# Substitutions in a minibinder against a DUF1667 domain-containing protein

Target, an archaeal DUF1667 domain-containing protein: MKKSYFVTCTLCPMGCRIEVVVEDGKILEIKGNECKKGEKYAIDEFSNPCRILTTTVRIQGGLLPKLPVRSTEPIPKKLIPSGVKEVKKAKVKAPVNYGDVILRNIFNLGVDIVSSRDLEKENKEKKNG

Starting binder: DNYVEEYQLDDLAIHVVAHAKGRSLDVVMKEVIKEFKDQLDIVVSKKDRPKAKKLALKYLKMQ

Structure prediction before any mutation:
Amino acid sequence: MKKSYFVTCTLCPMGCRIEVVVEDGKILEIKGNECKKGEKYAIDEFSNPCRILTTTVRIQGGLLPKLPVRSTEPIPKKLIPSGVKEVKKAKVKAPVNYGDVILRNIFNLGVDIVSSRDLEKENKEKKNG
Amino acid sequence: DNYVEEYQLDDLAIHVVAHAKGRSLDVVMKEVIKEFKDQLDIVVSKKDRPKAKKLALKYLKMQ
């Protein structure tokens, strides 16, 4: 049976949305790429999937008890569970700003884990925010 | 399909509260659920949505 997978090519400013048509584990067709580099990108994505690591980490003294974090680049999908475990070990204190590095160079991949939001320090009284 | 796991529900709830900004949690939750599917290939079934909302309400009270 045929399945369509969509990827956004990040190799150039065009940001091509590429469709990969697959049947029985084999690539039948690549659509939507503006160049051959986009075609190769889509083939590599299908063969060795990478994903943005997305999780939370505990944060002390923040308005929320957890801070949403993301990897700066996709990492191999098979490393995501291990990566989440590594990130969850981090100890973070409020305040943090969007983009602050929470864990550097995970698995020596040249990829950082960064905060995906600002999170201010807790000083709350009930009902006054 | 990659159905949401329990730790991902907690992450989703945090994202819901982080983006709520006084809006309806139901509206924001629909947006975040769509983002989880579109960007992360994670499916939040209808049976899991009440669990996500309960967690989001818990975190909303902490803000």
């Amino acid at each position: 049976m045929k399945k369509s997978y969509f990827v956004t090519c990040t190799l150039c400013p065009m940001g091509c949305r590429i469709e990969v048509v697959v049947e029985d584990g084999k690539i039948l067709e690549i659509k939507g790429n503006e160049c051959k580099k986009g075609e190769k990108y889509a083939i590599d994505e299908f063969s060795n999937p990478c994903r943005i690591l997305t999780t939370t980490v505990r944060i002390q003294g923040g308005l929320l008890p957890k801070l949403p974090v993301r990897s700066t680049e996709p990492i191999p999908k098979k490393l995501i569970p291990s990566g989440v475990k590594e990130v969850k070990k981090a100890k973070v204190k409020a305040p943090v700003n969007y983009g602050d590095v929470i864990l550097r160079n995970i698995f020596n991949l040249g990829v950082d884990i960064v905060s995906s939001r600002d999170l201010e320090k807790e000083n709350k009284e009930k009902k006054n925010g | 399909d990659n159905y949401v796991e329990e730790y991902q529900l907690d992450d989703l709830a945090i994202h819901v509260v982080a983006h709520a900004k006084g809006r309806s949690l139901d509206v924001v939750m629909k947006e975040v659920i769509k983002e989880f599917k579109d960007q992360l290939d994670i499916v939040v079934s209808k049976k899991d949505r009440p669990k996500a909302k309960k967690l989001a309400l818990k975190y909303l009270k902490m803000q």

All structures and binding changes were computed rather than measured, and reflect how a predictive model rated each variant's interface.

## 1. A18I

Binder Ala18, in helix 1, had no assignable contacts because the starting design could not be placed reliably. Isoleucine left predicted binding about the same. It lay against target Arg117, apparently to little effect.

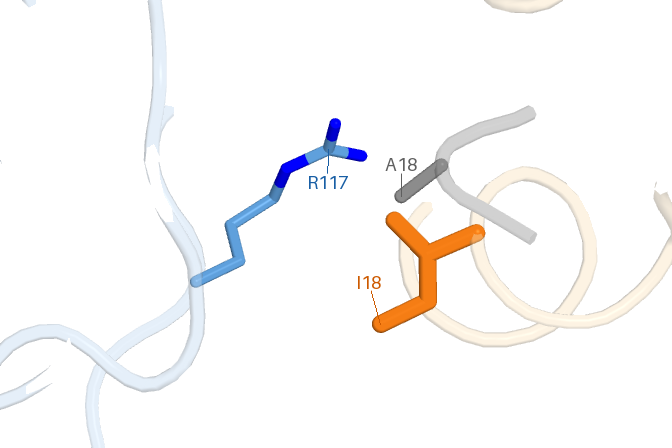
A18I beside target Arg117, with the old side chain gray, the new one orange and target residues blue. Throughout, dashed lines are the polar contacts of just the one model drawn; the description keeps to bonds found in a majority of the models.

## 2. A18W

The same alanine, still without defined partners, became tryptophan. This too was computed to be neutral. The indole reached target Leu64, Pro68, Arg117 and Leu119, so extra contact here seemed insufficient on its own.

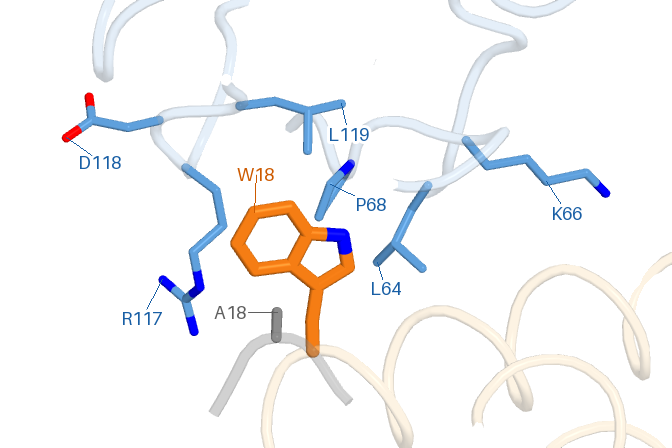
A18W among target Leu64, Pro68, Arg117 and Leu119.

## 3. D1Q

Asp1, at the binder's N-terminus, likewise had no defined partners. The design was predicted to bind better and became the incumbent. Gln1 made no persistent target contact, so the contacts did not explain the benefit of removing this charge.

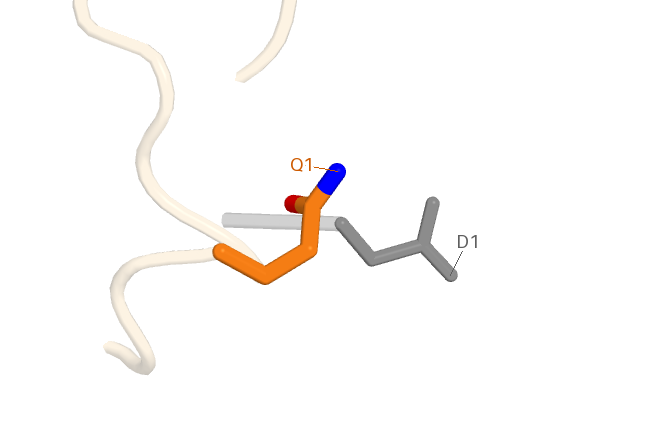
D1Q, with no target residue near enough to draw.

## 4. H15N/Q39N

Binder His15 rested on target Thr54 and Pro68 and hydrogen-bonded to the Thr55 backbone; Gln39, in helix 2, touched target Ile52 and bonded to its backbone. The pair was computed to be unfavorable. No reliable pose remained, perhaps because the shorter asparagines could not reach those backbone groups.

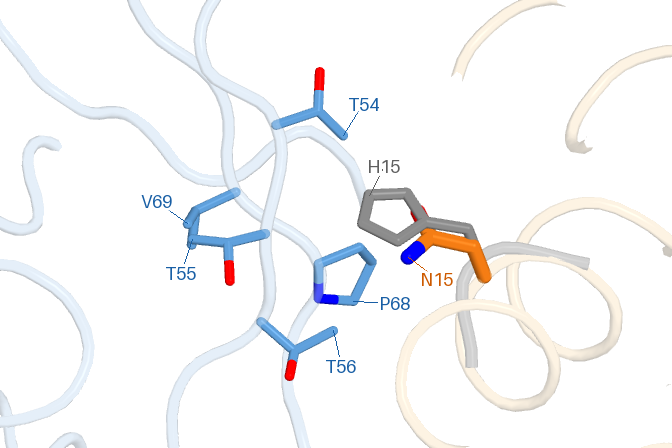
H15N near target Thr54, Thr55 and Pro68.

## 5. V43I/M62L

Binder Val43 sat in a loop without lasting target contact, while Met62, in helix 3, leaned on target Pro65. Predicted binding worsened, and the binder's placement became uncertain. Branched leucine may have fitted the proline less well than flexible methionine, although neither substitution was tested alone.

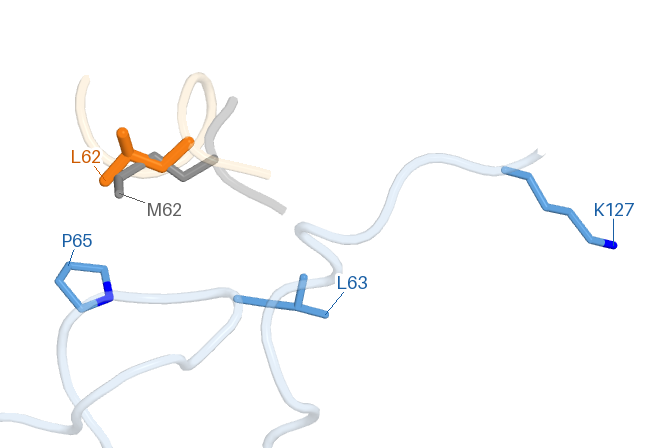
M62L near target Leu63, Pro65 and Lys127.

## 6. L12I/H19F

In binder helix 1, Leu12 had no consistent target partner and His19 only grazed target Ser116. This design was predicted to bind far better and became the incumbent.

Phe19 packed against target Pro68, Ser116 and Arg117, while Ile12 remained unengaged. Binder Ile14 and Phe36 gained contacts with target Pro65 and Thr54, respectively, although His15 lost its backbone hydrogen bond. A nonpolar ring covering proline plausibly helped, but a contribution from L12I could not be excluded.

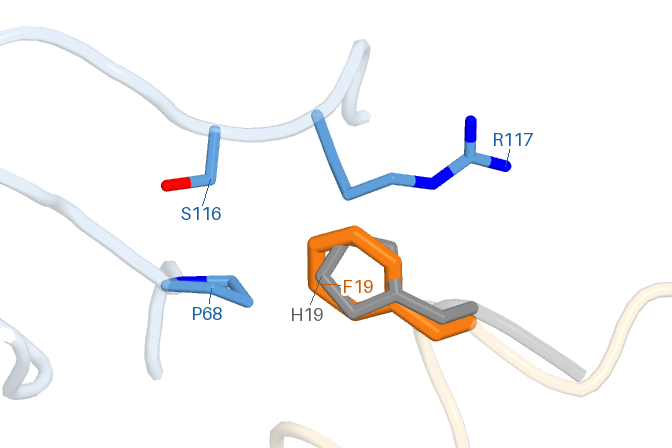
H19F against target Pro68, Ser116 and Arg117.

## 7. Q39R/L40K

Binder Gln39 contacted target Arg51 and Ile52, bonding to the latter's backbone, and Leu40 lay against target Ile80. The substitutions were computed to be strongly unfavorable, leaving no dependable pose. Positive charge probably suited neither the neighboring arginine nor the hydrophobic isoleucines.

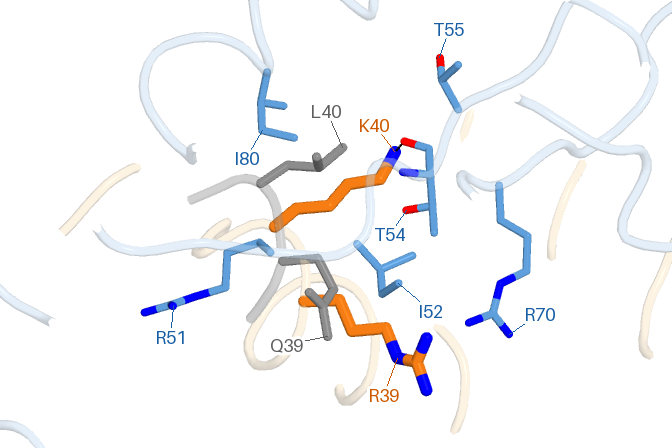
Q39R/L40K near target Arg51, Ile52 and Ile80.

## 8. D11Y

Asp11, in binder helix 1, hydrogen-bonded to target Thr55 and Thr56 and formed a salt bridge with Lys88. With tyrosine, predicted binding was far worse. The binder shifted, setting the ring against target Thr54, Thr55, Pro68 and Ser116. A bulky neutral group apparently could not replace the carboxylate's polar anchoring.

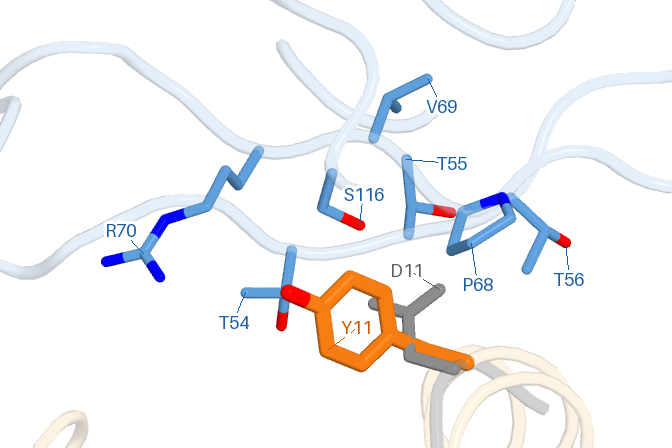
D11Y near target Thr54, Thr55, Pro68 and Ser116, with the old binder superimposed on the new pose.

## 9. E35D

Binder Glu35, in helix 2, only brushed target Thr54. Shortening it was computed to be highly unfavorable. Asp35 kept no stable contact, and binder Ile14, His15 and Ala18 each lost some packing. With charge unchanged, reduced reach or aspartate's poorer helix propensity were plausible causes.

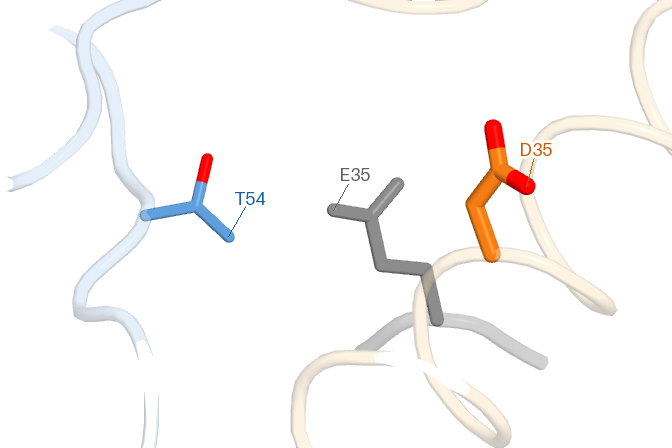
E35D beside target Thr54.

## 10. L40R/Y59H

Binder Leu40 touched target Ile80, and Tyr59, in helix 3, touched target Pro65. The design was predicted to bind much worse. Arg40 hydrogen-bonded to the target's Thr54 backbone instead, while His59 stayed on Pro65 and binder Met62 left it. The new bond may not have repaid the lost nonpolar packing.

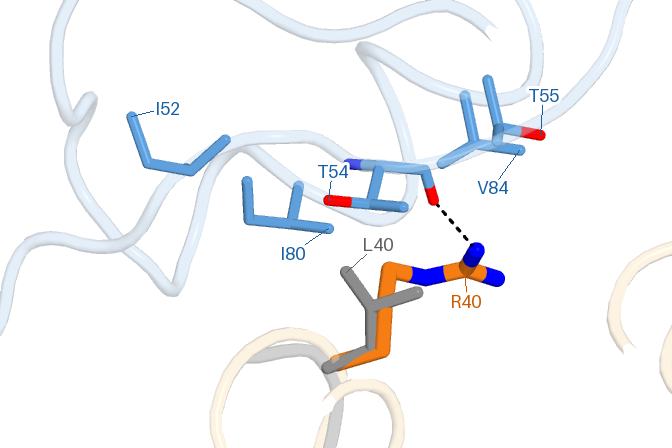
L40R near target Thr54 and Ile80.

## 11. Q39L/L40I

Binder Gln39 supplied a hydrogen bond to the target's Ile52 backbone, beside the contact between Leu40 and target Ile80. Replacing both was computed to be unfavorable. Leu39 merely skimmed target Arg51, Ile52 and Thr54, and Ile40 disengaged. Hydrophobicity alone seemed inadequate without the amide or the original side-chain shape.

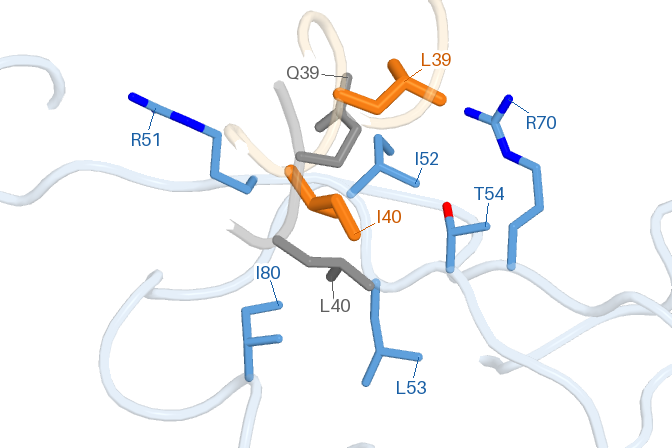
Q39L/L40I near target Arg51, Ile52, Thr54 and Ile80.

## 12. L40Y

Binder Leu40, the partner of target Ile80, was here changed alone. Predicted binding fell sharply. Tyr40 lay on target Thr54 instead, and binder His15 lost its contact with that threonine. Together with the other replacements, this suggested that leucine's size and branching particularly suited the site.

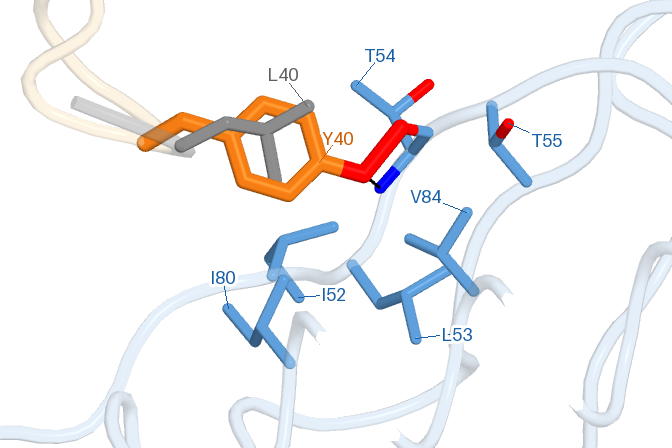
L40Y near target Thr54 and Ile80.

## 13. H15Y/F36K

Binder His15 contacted target Thr54, Thr55 and Pro68, while Phe36, in helix 2, also met Thr54. The combination was computed to be very unfavorable. Tyr15 hydrogen-bonded to the target's Val69 backbone and Lys36 to target Thr54, but binder Asp11, Phe19 and Asp38 lost contacts. Partly burying lysine in place of phenylalanine may have cost more than the new bonds returned.

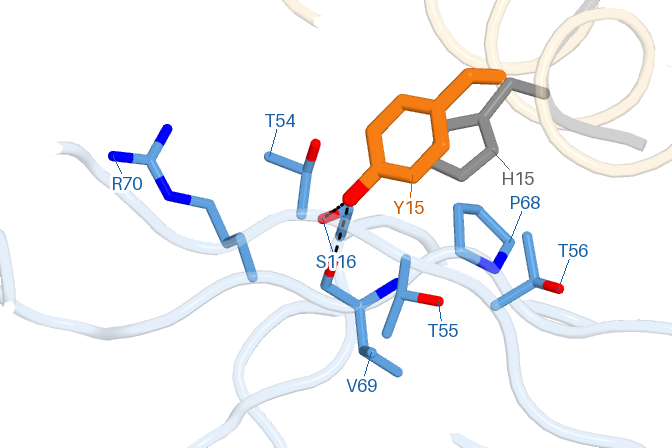
H15Y among target Thr54, Thr55, Pro68 and Val69.

## 14. F19M

Binder Phe19 covered target Pro68, Ser116 and Arg117. The methionine design was predicted to bind worse. Met19 held none of those contacts, suggesting that this surface favored a rigid, flat ring over a flexible hydrophobic chain.

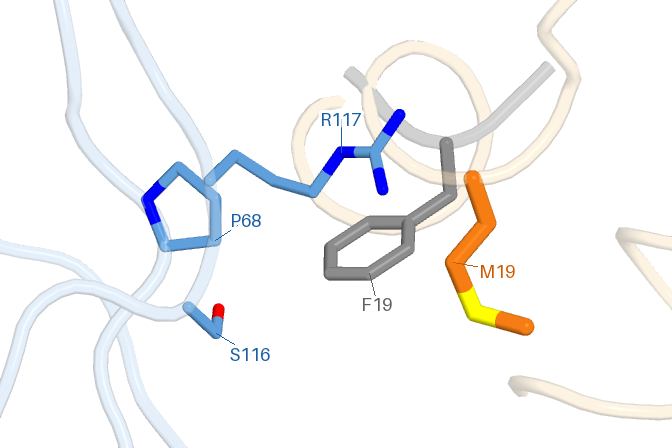
F19M near target Pro68, Ser116 and Arg117.

## 15. V32I/P50K

Neither Val32, in binder helix 2, nor Pro50, in helix 3, consistently touched the target. The pair was computed to be favorable, giving a new incumbent. Ile32 lightly touched target Arg70, which binder Phe19 now also met, and His15 regained its bond to the target's Thr55 backbone. Lys50 found no regular partner. Subtle repacking or a steadier helix without proline could have accounted for the gain.

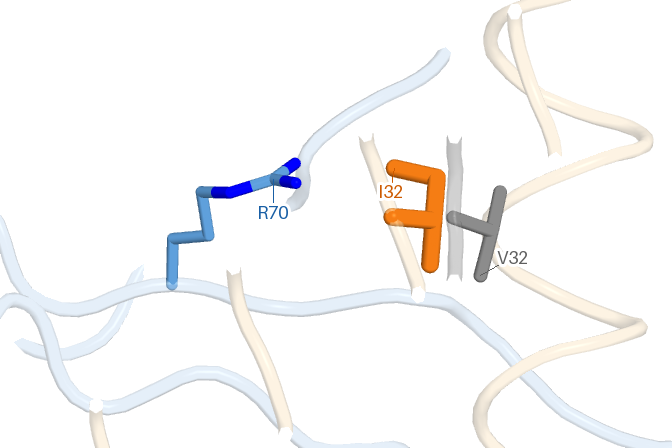
V32I beside target Arg70.

## 16. I14V/Y59I

Binder Ile14 nestled among target Thr56, Lys66 and Pro68, and Tyr59 lay across target Leu64 and Pro65. Far worse binding was predicted, with no trustworthy pose. Both replacements were smaller, so they probably left these surfaces poorly covered.

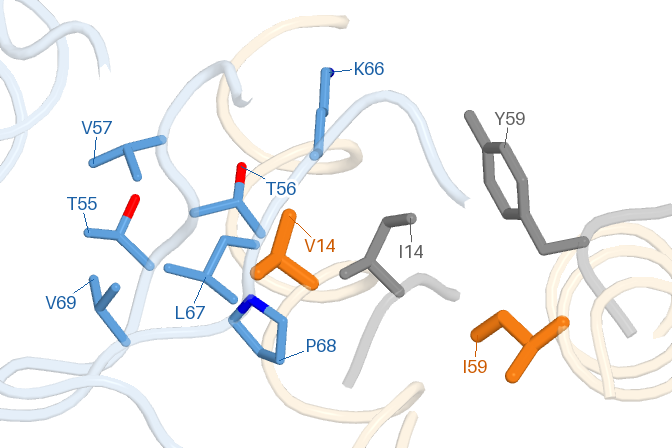
I14V/Y59I superimposed on the earlier pose, near target Thr56, Lys66 and Pro68.

## 17. F19Y/M62Q

Binder Phe19 now rested on target Arg70 and Ser116, while Met62 grazed target Leu63, Leu64 and Pro65. Predicted binding was essentially unchanged, and the incumbent stayed. Tyr19 packed against and hydrogen-bonded to Arg70, and Gln62 kept the same glancing contacts. Retaining a six-membered aromatic ring at position 19 seemed sufficient.

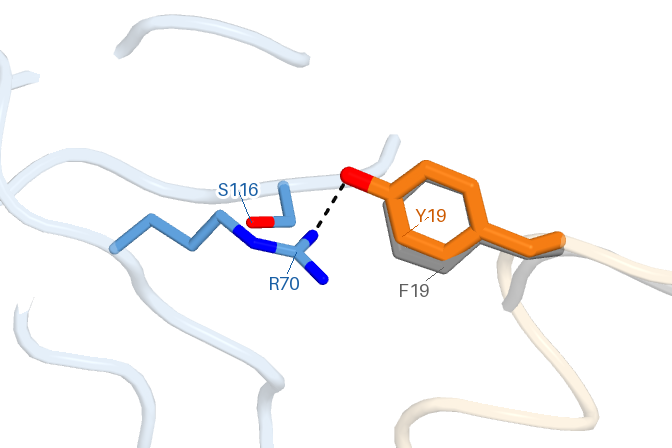
F19Y beside target Arg70 and Ser116.

## 18. D41T/Q63M

Binder loop residue Asp41 formed a salt bridge with target Lys77, and terminal Gln63 hydrogen-bonded to target Arg117. The substitutions were computed to be roughly neutral and were not retained. Thr41 hydrogen-bonded to Lys77 and Met63 settled on target Leu64, apparently exchanging interactions of similar worth.

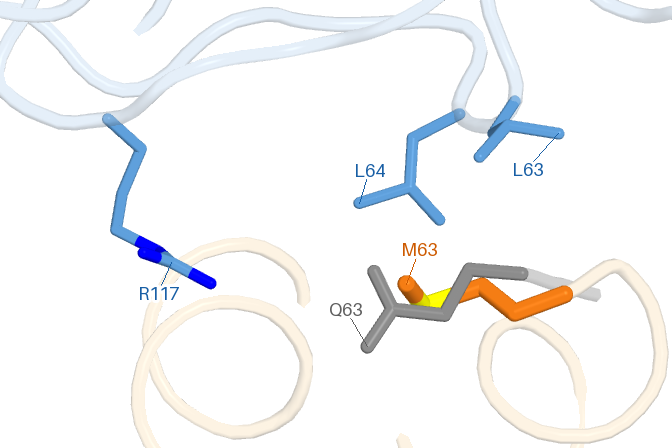
Q63M near target Leu63, Leu64 and Arg117.

## 19. D38R/Y59L

Binder Asp38, in helix 2, bonded through its backbone to target Lys77, while Tyr59 covered target Leu64 and Pro65. The design was predicted to bind far worse. Arg38 scarcely reached target Arg51, and Leu59 kept only Pro65. Repulsion near the target's basic residues, loss of the ring, or both may have been responsible.

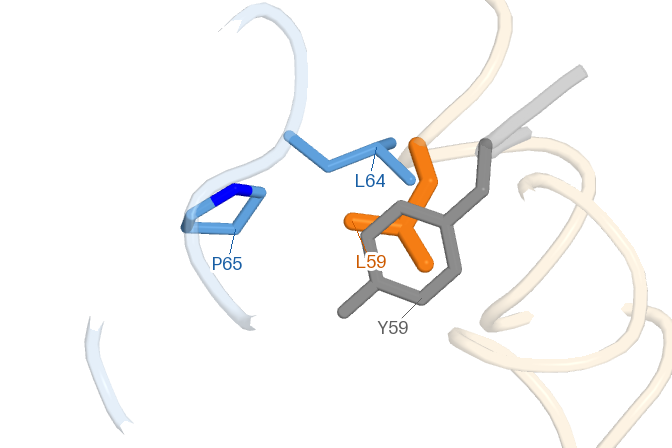
Y59L beside target Leu64 and Pro65.

## The resulting design and what the target favored

The best design carried D1Q/L12I/H19F/V32I/P50K and was predicted to bind far better than the start, with a confidently modelled interface.

Final binder: QNYVEEYQLDDIAIHVVAFAKGRSLDVVMKEIIKEFKDQLDIVVSKKDRKKAKKLALKYLKMQ

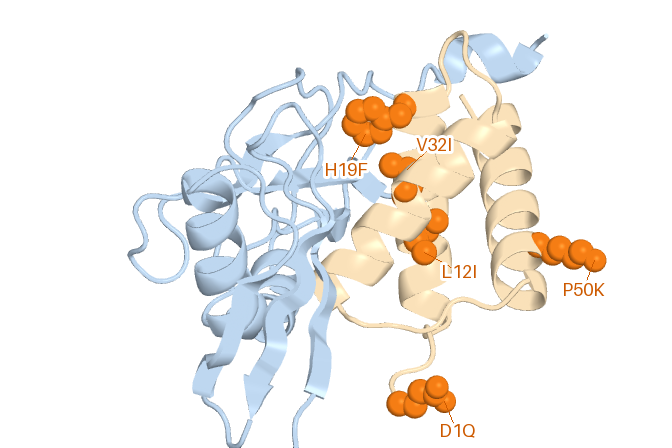
The final complex, with the target pale blue, the binder pale orange and side chains differing from the start as orange spheres.

In binder helix 1, the predictions favored a small acid at 11 for target Thr56 and Lys88, and phenylalanine or tyrosine at 19 against target Arg70. Paired substitutions also supported keeping binder Ile14 and His15 over target Pro68, with the histidine bonding to the Thr55 backbone.

In helix 2, they favored glutamate at 35, which ultimately reached target Thr54 and Arg70, and leucine at 40, although it was not among the final contacts. Less directly, they supported binder Phe36 on target Thr54, a backbone-binding glutamine at 39 and, in helix 3, tyrosine at 59 across target Leu64 and Pro65.

Designs fared worse in the predictions when they shortened these side chains, put tyrosine at 11 or 40, or brought positive charge to positions 36 and 38–40, the stretch facing target Arg51, Thr54, Lys77 and Ile80.